The binder covers a surface built from helices, loops and a strand near the C-terminus of its target, a transposase IS200-like domain-containing protein from Brevundimonas. The structures and every effect on binding described here come from a model, with no laboratory test behind them.

Target sequence: MIPLAVKTLEYRSSITELVEQLNPALAITLAFNRDTTPDCAARDLRHLHARLDRMTLGPGWAKRVDHRTKYVAVIEHVDTNLHIHLALSCAPQFVEQIASAVAGIWKDMIPAGSVVVKAITDAPGWGRYISKAITPHTSALLLLP

Starting binder, 74 residues: MRDLEEVFRRMVRQYTPKQLEIIFRIARIALENGFELSASPERAEFFRELYNNPEGKYNYTRYSRYLIYRAYRR

The predicted pose of the binder on its target:
């Protein structure tokens, strides 16, 4: 029988490996600064993701599945001030545009919200950082597109 | 009348074989250990169906073989 702690470590290492394989450019932290739930936060992230892809790919963004941005995201601070930590992968030509626009888009969707954007220089380290929140009781807090 | 094959094909367009292999592993570990999935509703349904119906037409063995084949294609 494999102990739960070993299974949790395997899960976290797989998340870290996915972050590495996505080669993400941006670390984005989305704060709601108001009451919300994981389900609502996941829905709002999908809306943000769609708006970013529409901005970069244009009206046909939904059909250009292979060109859409990718991400690994983790929800934290569910009971206090829910945050989403997002590692975002996109084509190099869109990095600056996304980094500049995401705060405005988030504010339009979530007026109380705030955003921190940073360039990722250590994808394995960032993957380990965001996966630390994942336990058997909180695995639903991992969000993928 | 969407089926699991179409859900899989969309993921294949979105991810490299290596990325998708890792996503399949994450989903399997979550389901095997009672972790909840937080994928899109369509994808969560896809992975639950694969896990709950190992004898079915659409199962982890079939899709895993496809990912391995794609990864070694030359």
């Amino acid at each position: 029988m494999i102990p739960l702690a070993v299974k949790t470590l395997e899960y976290r290492s797989s998340i870290t490996e996915l972050v590495e394989q996505l080669n993400p450019a941006l670390a984005i932290t989305l704060a709601f600064n108001r009451d919300t739930t994981p389900d609502c936060a996941a829905r709002d992230l999908r809306h943000l993701h769609a708006r970013l892809d529409r901005m970069t790919l244009g009206p046909g963004w939904a059909k250009r599945v292979d060109h859409r941005t990718k991400y690994v995201a983790v929800i934290e601070h569910v009971d206090t001030n829910l945050h989403i930590h997002l590692a975002l992968s996109c084509a190099p030509q869109f990095v600056e545009q996304i980094a500049s626009a995401v705060a405005g888009i988030w504010k339009d969707m979530i007026p109380a919200g705030s955003v921190v954007v940073k360039a990722i220089t250590d994808a394995p380290g960032w993957g380990r950082y965001i996966s630390k929140a994942i336990t058997p009781h909180t695995s639903a807090l991992l969000l993928l597109p | 009348m969407r089926d699991l094959e179409e859900v899989f094909r969309r993921m294949v367009r979105q991810y490299t074989p290596k990325q998708l292999e890792i996503i399949f592993r994450i989903a399997r570990i979550a389901l095997e250990n009672g972790f909840e999935l937080s994928a899109s509703p369509e994808r969560a349904e896809f992975f639950r169906e694969l896990y709950n119906n190992p004898e079915g037409k659409y199962n982890y063995t079939r899709y895993s073989r496809y990912l391995i084949y794609r990864a070694y294609r030359r």

At the start, the binder's second helix lies against target Tyr11, Ser14, Ile15, Leu18 and Gln21. Its first helix reaches target Lys63, Val65, Asp66 and Lys70, while the loop after the second helix meets target Pro136, Ser139 and Ala140. Each trial edits the reference, meaning the best binder so far.

## Trial 1: Position 13

Problem: What does p.Arg13Met do in the binder's first helix?

Solution: Predicted binding is about the same. Arginine forms a salt bridge with target Asp66 and a hydrogen bond to the Lys63 backbone, whereas methionine keeps only the contact with Val65. Those polar bonds appear dispensable, but the edit is not kept.

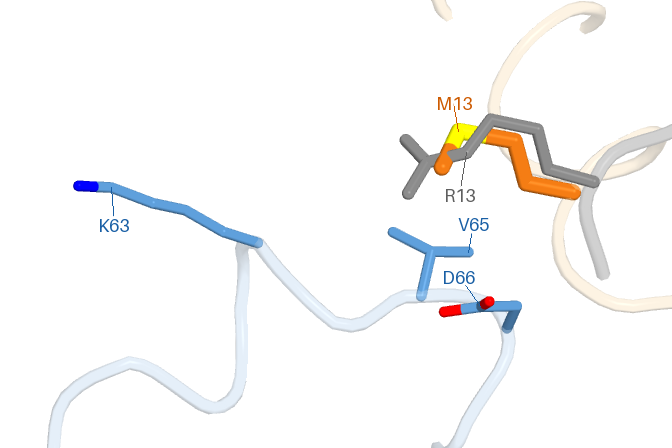
The p.Arg13Met edit by target Lys63, Val65 and Asp66, with the old side chain gray, the new one orange and target residues blue. Throughout, dashed lines are the polar contacts of just the one model drawn; some don't hold up in repeat predictions, and the text doesn't count them.

## Trial 2: Positions 33, 35 and 43

Problem: How does the binder fare with p.Asn33Trp in the second helix, p.Phe35Met in the following loop and p.Arg43Met in the third helix?

Solution: The modelled interface holds level, so the reference stays. Where asparagine grazes target Lys7, the large tryptophan spreads across Leu4, Lys7, Thr8, Tyr11 and Pro136. Binder Met35 keeps target Tyr11 but gives up Pro136 and Ser139, and binder Met43 loses the hydrogen bond to target Pro145. Gains and losses may cancel.

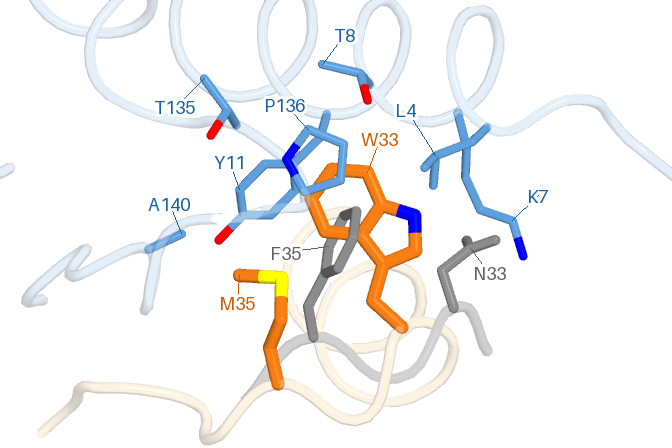
The p.Asn33Trp and p.Phe35Met edits with target Leu4, Lys7, Tyr11 and Pro136.

## Trial 3: Positions 18, 23 and 33

Problem: What follows from p.Lys18Glu, p.Ile23Val and p.Asn33Gln, all in the second helix?

Solution: The calculation shows no clear preference, and none is retained. Binder Glu18 largely withdraws from target Gln21, the smaller Val23 still meets target Leu18, and the longer Gln33 reaches target Pro136.

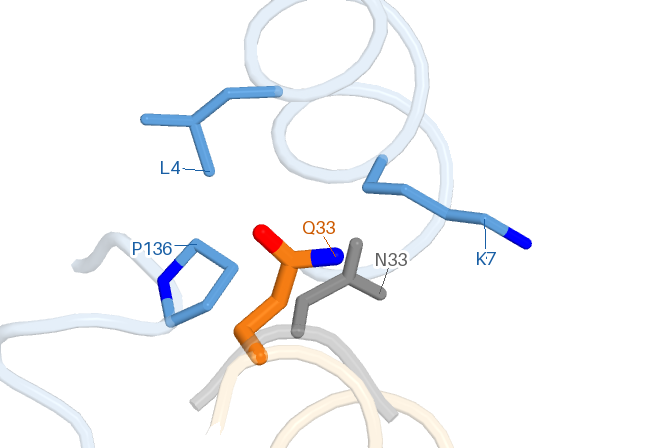
The p.Asn33Gln edit near target Leu4, Lys7 and Pro136.

## Trial 4: Positions 15, 25 and 43

Problem: What happens with p.Tyr15Phe in the first loop, p.Arg25Asn in the second helix and p.Arg43Lys in the third?

Solution: The modelled interaction is about as strong as before, leaving the reference in place. Without its hydroxyl, the ring at binder position 15 keeps target Lys70 and exchanges Leu22 for Pro145. Binder Asn25 forfeits the salt bridge to target Glu17 but hydrogen-bonds to Glu10 and Ser14, suggesting that a neutral polar group can serve here. Binder Lys43 preserves the bond to target Pro145.

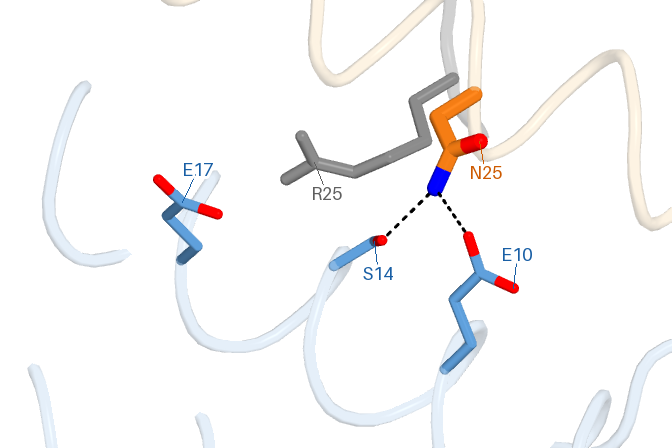
The p.Arg25Asn edit with target Glu10, Ser14 and Glu17.

## Trial 5: Position 43

Problem: Does p.Arg43Leu, alone in the third helix, change the picture?

Solution: It is predicted to leave binding much as it is, and is set aside. Leucine cannot donate arginine's hydrogen bond to the target Pro145 backbone and only brushes Leu144 and Pro145. That bond seems to contribute little.

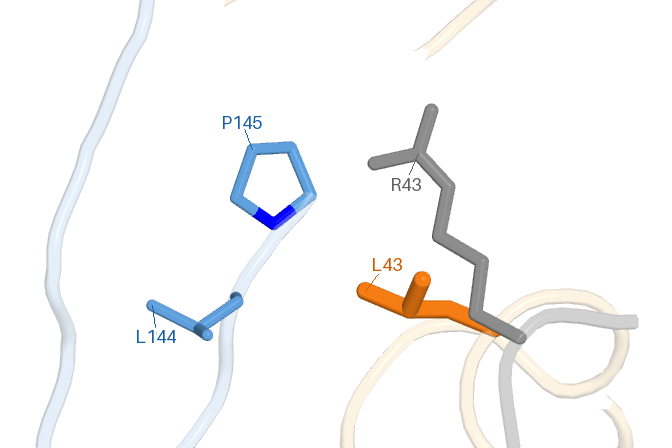
The p.Arg43Leu edit beside target Leu144 and Pro145.

## Trial 6: Position 43 again

Problem: How does the differently branched side chain of p.Arg43Ile fare?

Solution: The calculation is indifferent, and arginine stays. Isoleucine also drops the hydrogen bond and scarcely reaches target Pro145. Neither nonpolar shape finds much surface to cover here.

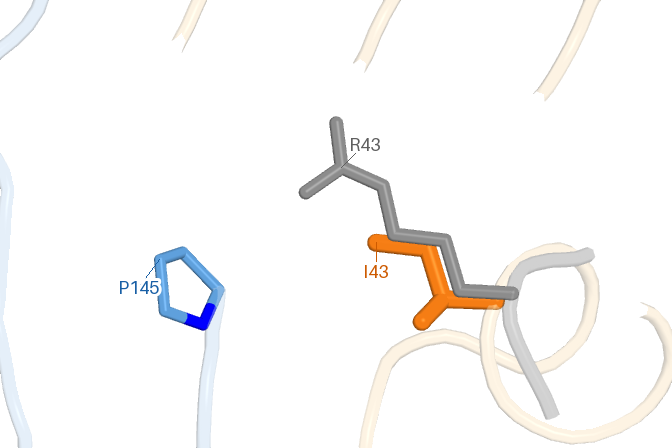
The p.Arg43Ile edit beside target Pro145.

## Trial 7: Position 22

Problem: What is the effect of p.Ile22Tyr in the second helix?

Solution: It is predicted to impair binding and is rejected. Tyrosine touches the same target residues as isoleucine: Ser14, Glu17, Leu18 and Gln21. However, nearby binder Arg25 loses its bonds to target Ser14 and Glu17. The rigid, bulky ring may fit poorly between the helices, disturbing its neighbor without reaching new surface.

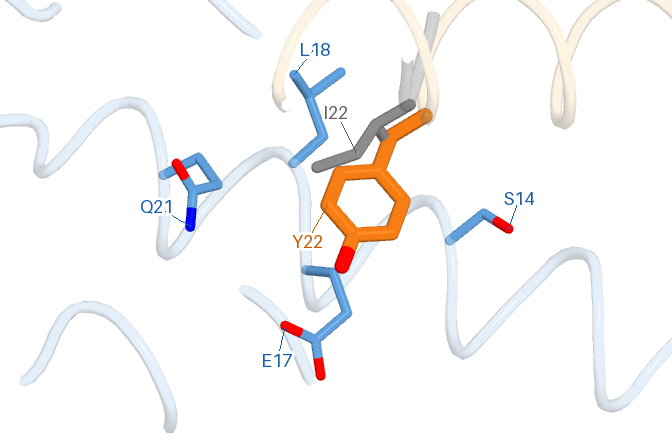
The p.Ile22Tyr edit against target Ser14, Glu17, Leu18 and Gln21.

## Trial 8: Position 38

Problem: What does p.Ser38Leu bring to the loop after the second helix?

Solution: The modelled interface neither improves nor deteriorates, so serine remains. The larger, nonpolar leucine rests on target Leu141 in place of Ala140, and binder Glu36 loses its backbone hydrogen bond to target Ser139. The loop seems to trade contacts evenly.

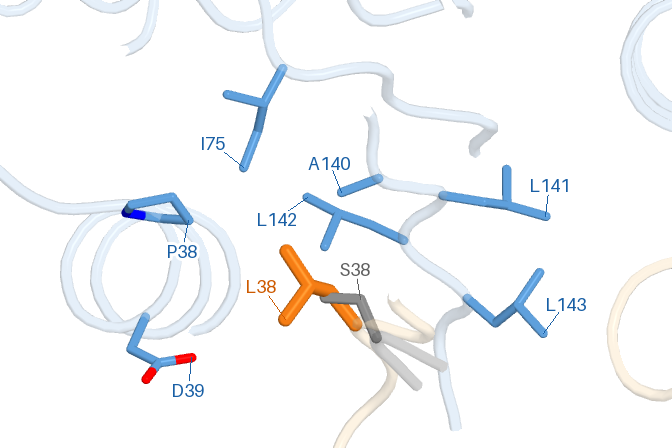
The p.Ser38Leu edit near target Ala140, Leu141 and Leu142.

## Trial 9: Position 10

Problem: Does p.Arg10Met in the first helix matter?

Solution: Predicted binding hardly moves, and the edit is dropped. Arginine only skims target Ala62 and Val65, and methionine only skims Val65, so there is probably little interaction to gain or lose.

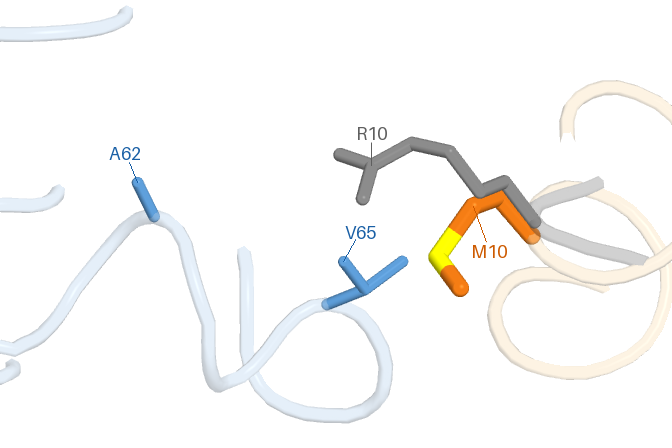
The p.Arg10Met edit near target Ala62 and Val65.

## Trial 10: Positions 26, 35 and 40

Problem: What comes of p.Ile26Pro in the second helix, with p.Phe35Pro and p.Ser40Asp in the following loop?

Solution: The set is strongly disfavored by the calculation and discarded. No reliable placement of the binder emerges, so new contacts cannot be read. In the reference, binder Ile26 nestles among target Tyr11, Ser14, Ile15 and Leu18, Phe35 covers target Tyr11, Pro136 and Ser139, and Ser40 grazes target Leu144. Proline lacks the backbone NH that a helix needs, making position 26 a plausible culprit, though no edit is tested separately.

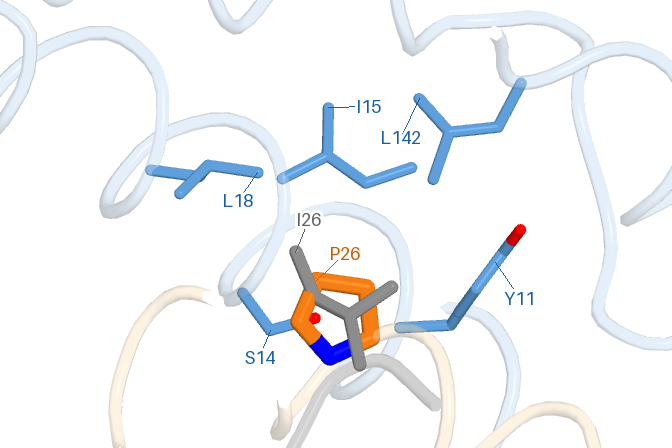
The p.Ile26Pro edit with target Tyr11, Ser14, Ile15 and Leu18.

## Trial 11: Positions 22, 35 and 36

Problem: How do p.Ile22Lys in the second helix and p.Phe35Lys and p.Glu36Lys in the loop fare together?

Solution: The modelled interaction keeps roughly its strength, and the reference stands. Binder Lys22 loses target Ser14, but still lies along Leu18 and Gln21 and forms a salt bridge with Glu17. Its flexible chain may fit where a ring does not. Binder Lys35 shifts to target His137, while binder Lys36 pairs with target Asp39 and retains the backbone bond to Ser139.

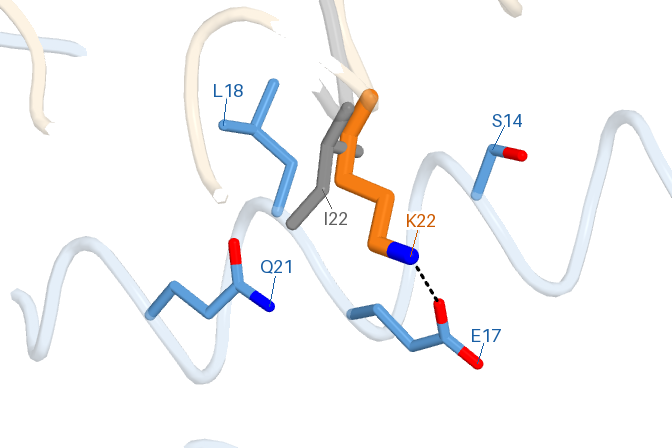
The p.Ile22Lys edit against target Ser14, Glu17, Leu18 and Gln21.

## Trial 12: Position 35

Problem: What does the loop edit p.Phe35Glu do on its own?

Solution: The modelled interface improves, and this design becomes the reference. Phenylalanine's contacts with target Tyr11 and Pro136 give way to glutamate's with His137, while Ser139 is still touched. Binder Asn33 also gains target His137, and binder Leu37 gains target Leu142. A polar side chain may let the loop settle differently, although the contacts do not establish a role for the negative charge.

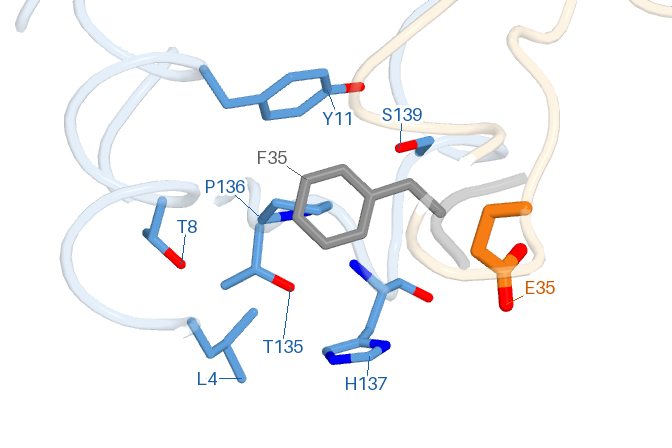
The p.Phe35Glu edit with target Tyr11, Pro136, His137 and Ser139.

## Trial 13: Positions 35, 37 and 39

Problem: What results from p.Glu35Gln, p.Leu37Lys and p.Ala39Gln in the same loop?

Solution: Binding is predicted to stay level, so the reference keeps Glu35. Binder Gln35 leaves target His137, and binder Lys37 exchanges nonpolar contacts with target Leu142 and Leu144 for Ala140 and a backbone bond to Ser139. Binder Gln39 extends beyond alanine's reach to lie on target Leu143 and Leu144, hydrogen-bonding to the latter's backbone. That may offset the losses.

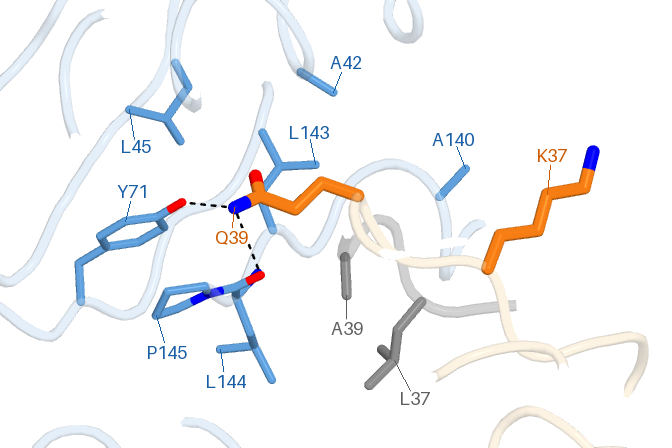
The p.Ala39Gln and p.Leu37Lys edits near target Ala140, Leu143 and Leu144.

## Trial 14: Positions 9, 38 and 39

Problem: What about p.Arg9Gln in the first helix, with p.Ser38Asn and p.Ala39Met in the loop?

Solution: The modelled interaction gets stronger, and all three edits enter the reference. Binder position 9 has no lasting target contact either way. In the preceding reference, binder Ser38 already touches target Ala140 and Leu143 and pairs backbones with Leu144. Asparagine keeps these, adds a hydrogen bond to the Ala140 backbone and extends the pairing to Leu142. Binder Met39 lies against target Leu144, which alanine only grazes. A closer fit along the strand is a likely reason, but no single edit can be credited.

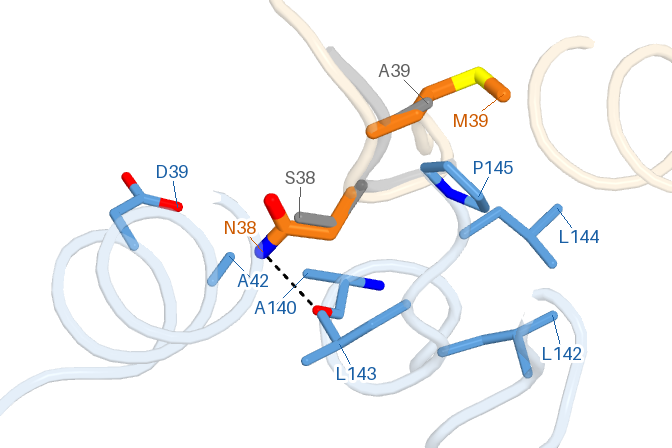
The p.Ser38Asn and p.Ala39Met edits along target Ala140, Leu142, Leu143 and Leu144.

## Trial 15: Positions 30, 39 and 40

Problem: What changes with p.Ala30Leu in the second helix, plus p.Met39Leu and p.Ser40Glu in the loop?

Solution: The calculation rates the set level with the reference, which stays. Binder Leu30 turns faint contacts with target Tyr11, Pro136 and Ser139 into firm ones. Binder Leu39 keeps target Leu144, and Glu40 remains as peripheral as serine. Meanwhile, binder Ile26 loses target Leu18 and binder Asn38 loses target Ala140, perhaps cancelling the gain.

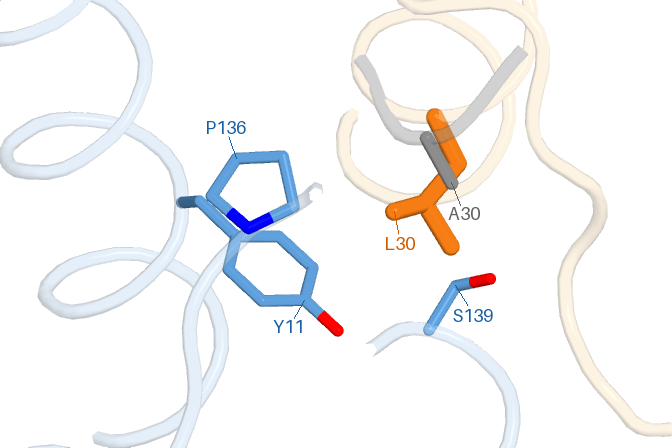
The p.Ala30Leu edit facing target Tyr11, Pro136 and Ser139.

## Trial 16: Position 58

Problem: What does p.Tyr58Lys do in a later binder loop?

Solution: Predicted binding is essentially unchanged, and tyrosine stays. Neither side chain holds a contact with the target, and the shifts elsewhere have no evident link to the edit.

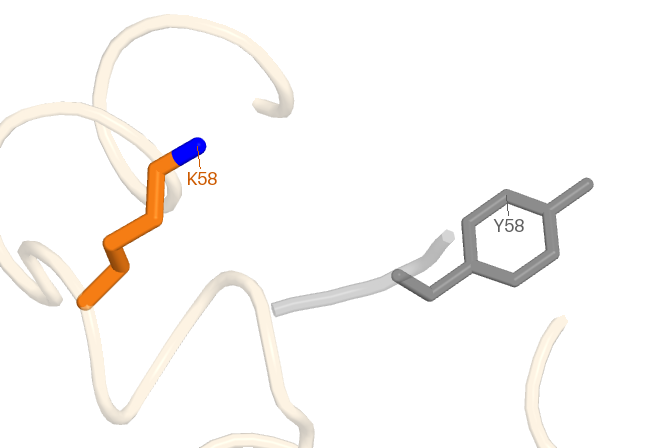
The p.Tyr58Lys edit, with the old binder laid onto the new pose and no target residue close enough to draw.

## What the predictions favor

The best design comes from trial 14 and carries p.Arg9Gln, p.Phe35Glu, p.Ser38Asn and p.Ala39Met. It is predicted to bind better than the start, with a confidently modelled interface.

Final binder: MRDLEEVFQRMVRQYTPKQLEIIFRIARIALENGEELNMSPERAEFFRELYNNPEGKYNYTRYSRYLIYRAYRR

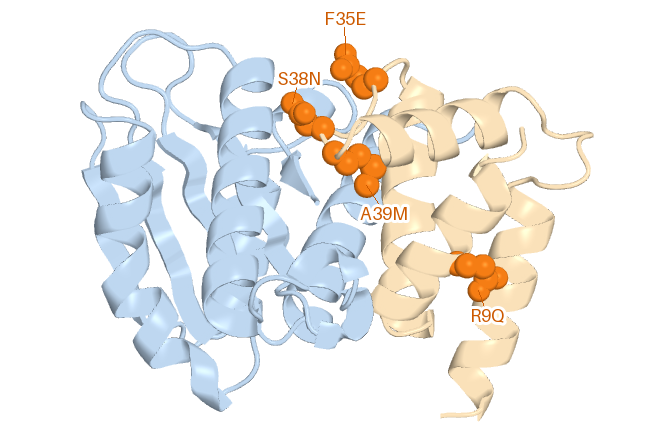
The final complex, with the target pale blue, the binder pale orange and side chains that differ from the start as orange spheres.

The predictions favor an intact second helix, with aliphatic side chains at binder positions 22, 23, 26 and 29 covering the target face around Tyr11, Ile15 and Leu18. Beside them, a hydrogen-bond donor at binder position 25 suits target Ser14 and its acidic neighbors. Binder Gln14, Tyr15 and Gln19 supply polar and aromatic contacts with target Lys70.

In the binder's loop, the calculation prefers glutamate to phenylalanine at position 35, beside target His137. It also favors, as part of a combined change, asparagine at 38 bonding along the target backbone and a nonpolar side chain at 39 against target Leu144. Binder positions 10, 13, 43 and 58 tolerate the replacements tried without predicted gain. The things to avoid are a bulky ring at position 22 and, on the evidence of a combined trial, proline in the contact helix or the adjoining loop.